Substitutions in a minibinder against a DarT1-associated NADAR antitoxin

The target is a DarT1-associated NADAR antitoxin family protein from Oscillospiraceae.

Target sequence: MKLSAFRLRLNGYTLENVFQSAKVFEKGGPYSDLLEVPPKEAKRDERLRTSGPLTGFRCQEGEFPLIPRTVFYDYIYISAVRQSLSGDEMRAVSEYNYFTDIEFNPAKSVNTQAGAVSIIKLMLEEYGRLPDFSGEEFIRWHREHVVYGQSLGIPASGRAKRQEM

Starting binder: EEEEEEEEEDRVYLTISFYDKRGRIHEIHFYLTRRELRRKLREMLKNSKLIIIEDEDEDDRRKLKKILKTLEEEEEEEEQ

All structures and binding outcomes here are computed predictions, and none comes from an experiment.

Q: What happens in the first round, with isoleucine in place of both Leu14 and Leu64 in the binder?

A: The predicted loss is large. Leu14, on the binder's first strand, rests against the target's Thr100 and Ile102, and helical Leu64 against the target's Phe104. The variant cannot be placed reliably, and neither substitution can be singled out.

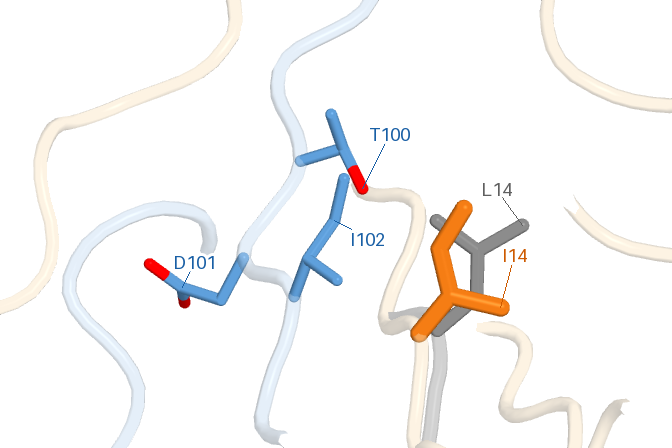
Isoleucine in place of Leu14 near Thr100, Asp101 and Ile102, with the old side chain gray, the new one orange and target residues blue. These views use one predicted model apiece and draw its polar contacts as dashes; some don't hold up in repeat predictions, and the text doesn't count them.

Q: What about phenylalanine in place of Val12 and glutamate in place of Lys49?

A: This brings a large predicted loss. Val12 contacts the target's Phe104, while Lys49, on the binder's third strand, lies against target Tyr96 and pairs its backbone with Asn97 and Tyr98. With no dependable model of the new complex, the cause stays open.

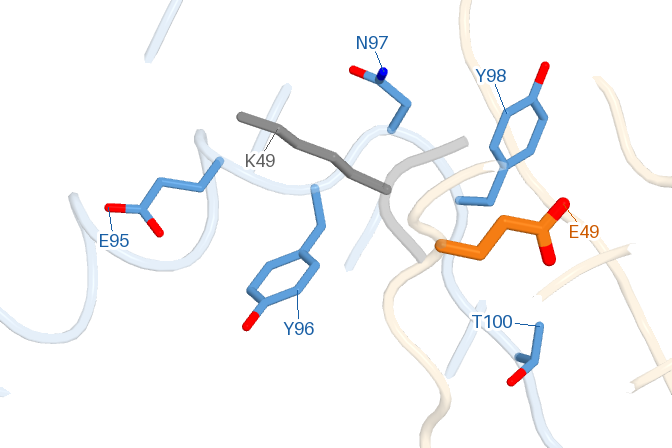
Glutamate in place of Lys49, overlaid on the earlier design's pose, near target Glu95, Tyr96, Asn97 and Tyr98.

Q: How does phenylalanine in place of Leu14 fare?

A: Predicted binding holds level. The ring meets the same target residues, Thr100 and Ile102, so the site seems to accept extra bulk without rewarding it.

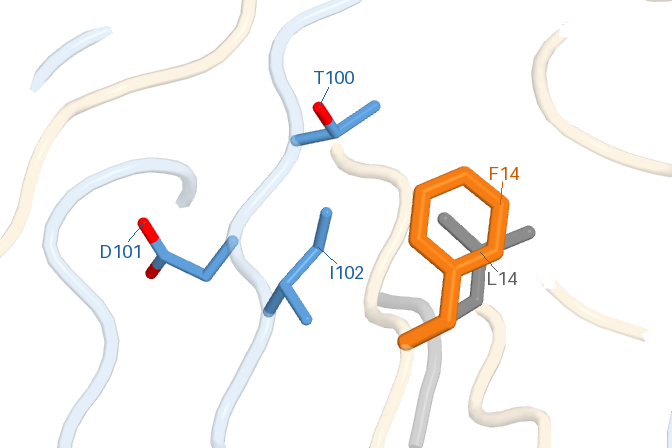
Phenylalanine in place of Leu14 beside target Thr100, Asp101 and Ile102.

Q: And alanine in place of Leu14?

A: The result is a predicted loss. Alanine only grazes the target's Asp101 and Ile102, and the binder's His29 and Ile51 lose hydrogen bonds. Position 14 probably needs enough hydrophobic bulk to reach the target's strand.

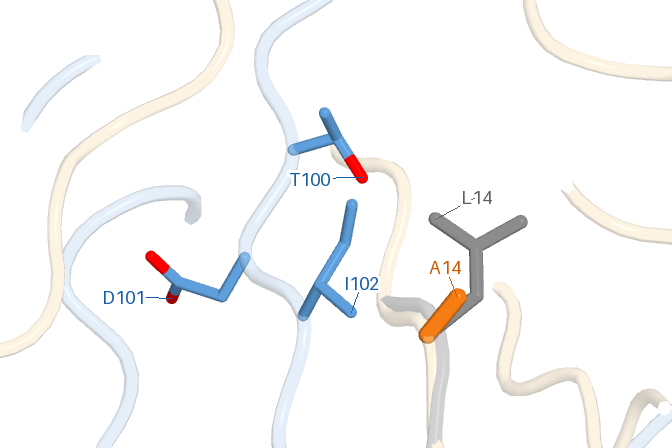
Alanine in place of Leu14 beside target Thr100, Asp101 and Ile102.

Q: What does methionine in place of Ile53 do?

A: It gives a predicted gain and becomes the running best. This loop residue keeps its backbone bond to the target's Thr100 and its contacts with Gln113 and Val117, and now also reaches Leu3 and Asp101. The longer, flexible chain may fill the space better than branched isoleucine.

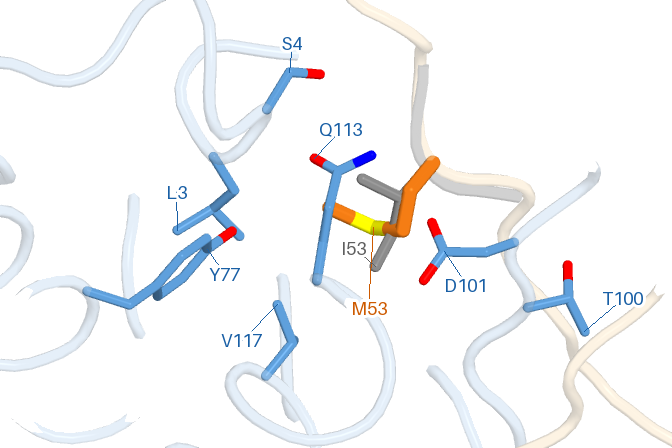
Methionine in place of Ile53 among target Leu3, Thr100, Asp101, Gln113 and Val117.

Q: With Met53 carried forward, what comes of isoleucine in place of Arg11 and lysine in place of Val12?

A: Together they produce a predicted loss. Position 11 hardly meets the target either way. Val12 contacts the target's Ile102 and Phe104, whereas lysine keeps only Phe104. A charge may suit this hydrophobic patch poorly, though its effect is not isolated.

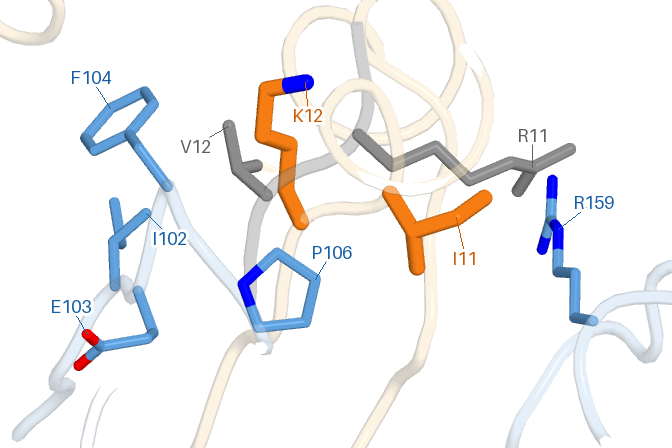
Lysine in place of Val12 and isoleucine in place of Arg11 near target Ile102, Phe104 and Pro106.

Q: How do glycine in place of Ser17 and valine in place of Glu27 perform?

A: A predicted gain makes this the running best. Gly17 gives up serine's contact with target Ala114 and side-chain bond to Ser118, but keeps backbone bonds to Phe99 and Ser118. On the second strand, Val27 drops glutamate's hydrogen bonds to target Thr112, Gly115 and Gln150, touching them only lightly. Smaller, less polar residues might let the strands settle more easily, but the contacts do not explain the gain or divide the credit.

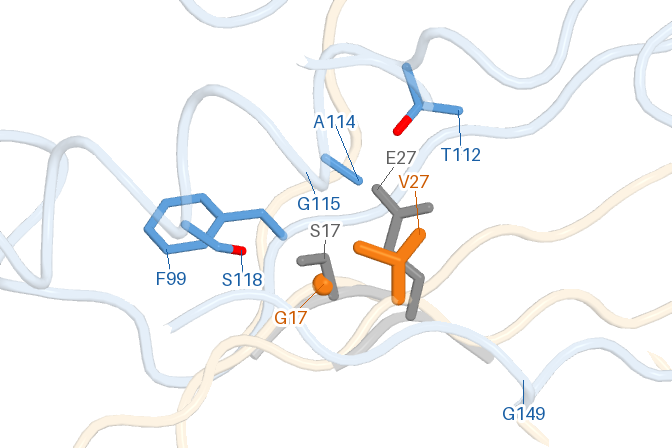
Glycine in place of Ser17 and valine in place of Glu27 near target Phe99, Thr112, Ala114, Gly115 and Ser118.

Q: On the design with Gly17, Val27 and Met53, what does tyrosine in place of Phe18 do?

A: The prediction is essentially unchanged. Either ring lies against the target's Tyr98, and the backbone still bonds to Ser118. The added hydroxyl finds no target partner.

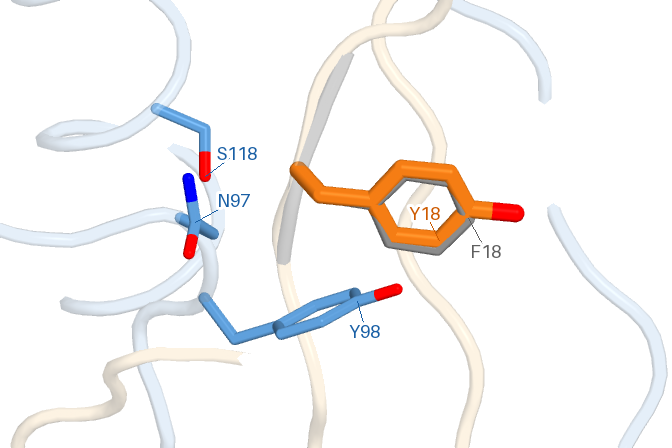
Tyrosine in place of Phe18 near target Asn97, Tyr98 and Ser118.

Q: What follows from methionine in place of Arg11 and alanine in place of Phe18?

A: A predicted loss follows. Met11 brushes the target's Phe104, where arginine had no lasting contact. Ala18 still touches target Tyr98, but both it and the binder's Gly17 lose backbone bonds to Ser118. The ring may help position the strand, although Met11 could share responsibility.

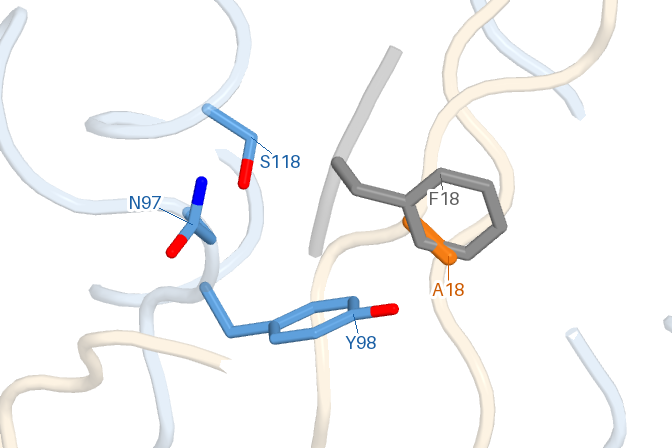
Alanine in place of Phe18 near target Asn97, Tyr98 and Ser118.

Q: How about arginine in place of Asp55?

A: There is neither a predicted gain nor a loss. Aspartate, in a loop, scarcely reaches the target, while arginine forms salt bridges with its Asp101 and Glu103. The cost of shedding water and fixing a flexible chain may cancel that attraction.

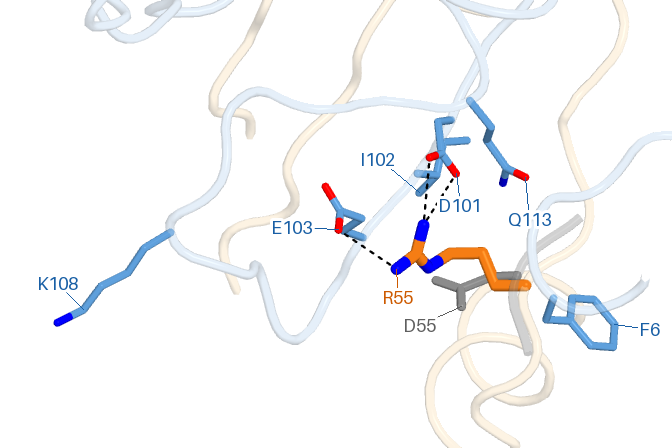
Arginine in place of Asp55 near target Asp101, Glu103 and Lys108.

Q: What does isoleucine in place of Tyr19 change?

A: Predicted binding stays about even. Isoleucine retains contact with Lys121 and Leu122 on the target's helix but lacks tyrosine's hydrogen bond to Glu125, which therefore looks dispensable.

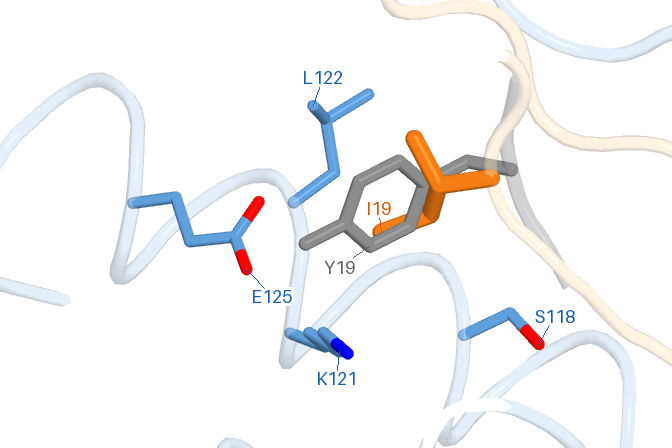
Isoleucine in place of Tyr19 beside target Lys121, Leu122 and Glu125.

Q: And glutamate in place of Asp55?

A: The prediction hardly moves. The longer side chain brings its negative charge near the target's Asp101 without evident penalty. Since either charge is accepted, this position probably contributes little.

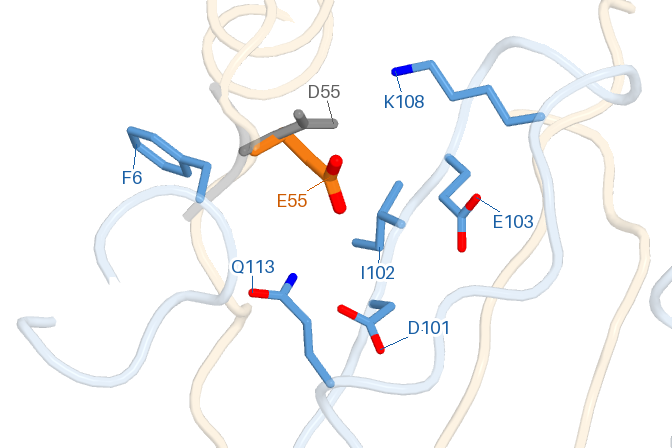
Glutamate in place of Asp55 near target Asp101, Glu103 and Lys108.

Q: What results from valine in place of Tyr31 and glutamine in place of Asp60?

A: The pair ties with the running best in prediction. Val31 loses most of tyrosine's contact with the target's Ile154. Helical Gln60 stays against target Phe104 and adds a hydrogen bond to its backbone. The effects could be small or could offset each other.

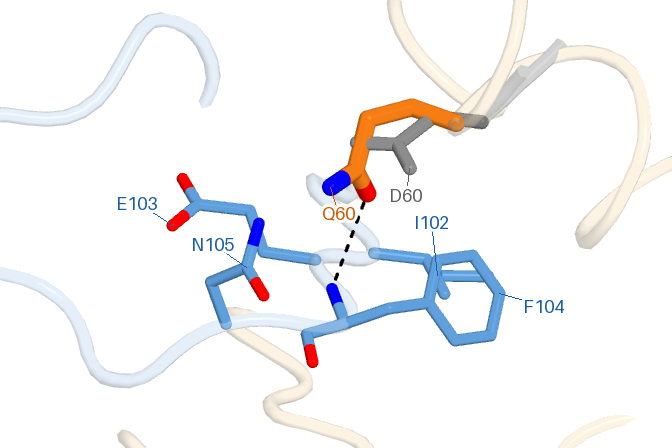
Glutamine in place of Asp60 near target Glu103, Phe104 and Asn105.

Q: How does valine in place of Leu64 fare?

A: No predicted gain or loss emerges. Valine still meets the target's Ile102 and Phe104, so a shorter hydrophobic side chain appears sufficient.

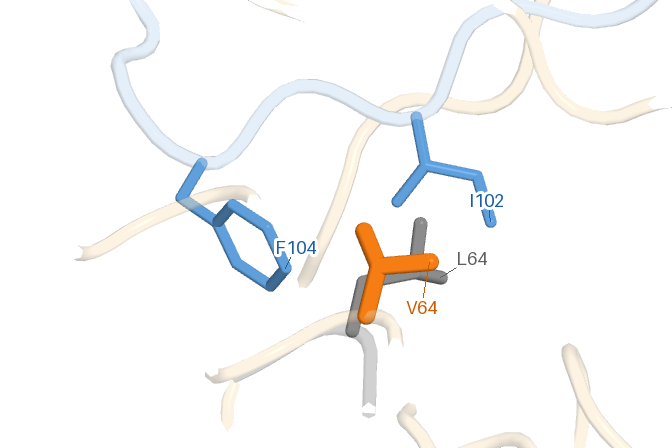
Valine in place of Leu64 beside target Ile102 and Phe104.

Q: What about valine in place of Ile25 and glycine in place of Ser48?

A: Predicted binding is much the same. Val25 loses the target's Val146 but keeps Ser118, Ile119 and Leu122, along with backbone bonds to His145 and Val147. Gly48, in a loop, draws away from target Asn97 and Tyr98. The retained contacts seem to be enough.

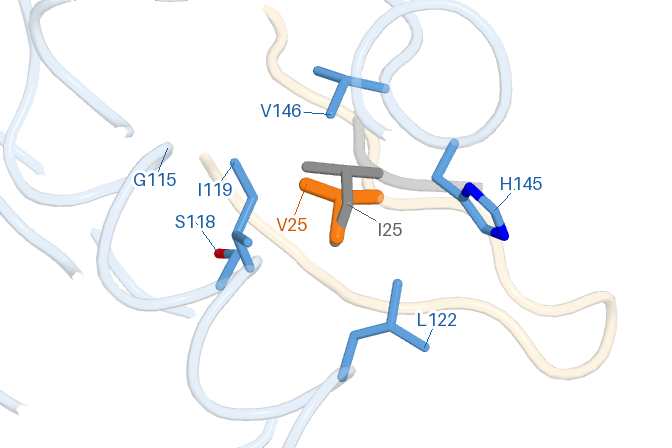
Valine in place of Ile25 among target Ser118, Ile119, Leu122, His145 and Val146.

Q: What happens with serine in place of Tyr13 and arginine in place of Asp55?

A: The predicted outcome is level. Ser13 gives up the target's Ile154 but keeps Pro106 and the backbone bond to Glu103, while Arg55 again bridges to target Asp101 and Glu103. As Arg55 alone is neutral, the ring at 13 appears unnecessary.

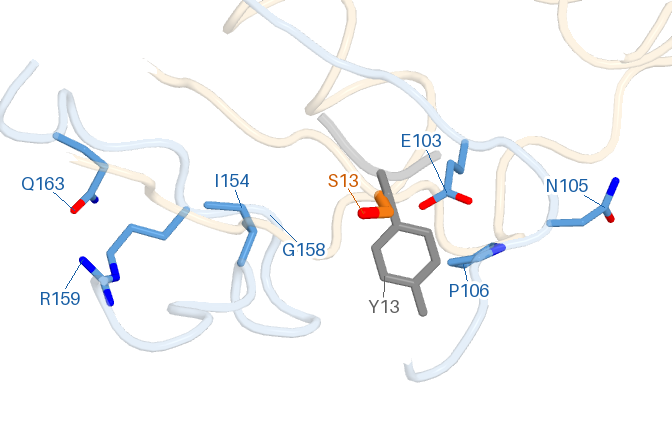
Serine in place of Tyr13 near target Glu103, Pro106 and Ile154.

The best design overall carries Gly17, Val27 and Met53. It shows a large predicted gain over the start, with a confidently modelled interface.

Final binder: EEEEEEEEEDRVYLTIGFYDKRGRIHVIHFYLTRRELRRKLREMLKNSKLIIMEDEDEDDRRKLKKILKTLEEEEEEEEQ

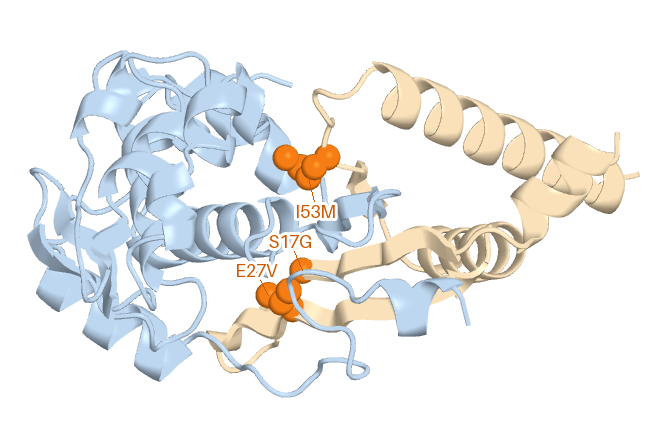
The final complex, with the target pale blue, the binder pale orange and side chains that differ from the start as orange spheres.

The predictions favor a binder that pairs its first and third strands, backbone to backbone, with the target's stretch from Asn97 to Glu103. Hydrophobic side chains support that pairing: leucine or phenylalanine at binder position 14 against target Thr100 and Ile102, an aromatic ring at 18 against Tyr98, and valine at 12 with leucine or valine at 64 against Phe104. Isoleucine or valine at 25 suits the target's Ile119 and Leu122. The predicted gains come from methionine at 53, by target Gln113 and Val117, and from glycine at 17 together with valine at 27.

The predictions argue against alanine at 14 and, less certainly because the substitutions came in pairs, against alanine at 18 and lysine at 12. The combinations to avoid most are isoleucine at both 14 and 64, and phenylalanine at 12 with glutamate at 49. Added salt bridges from position 55 bring no predicted benefit.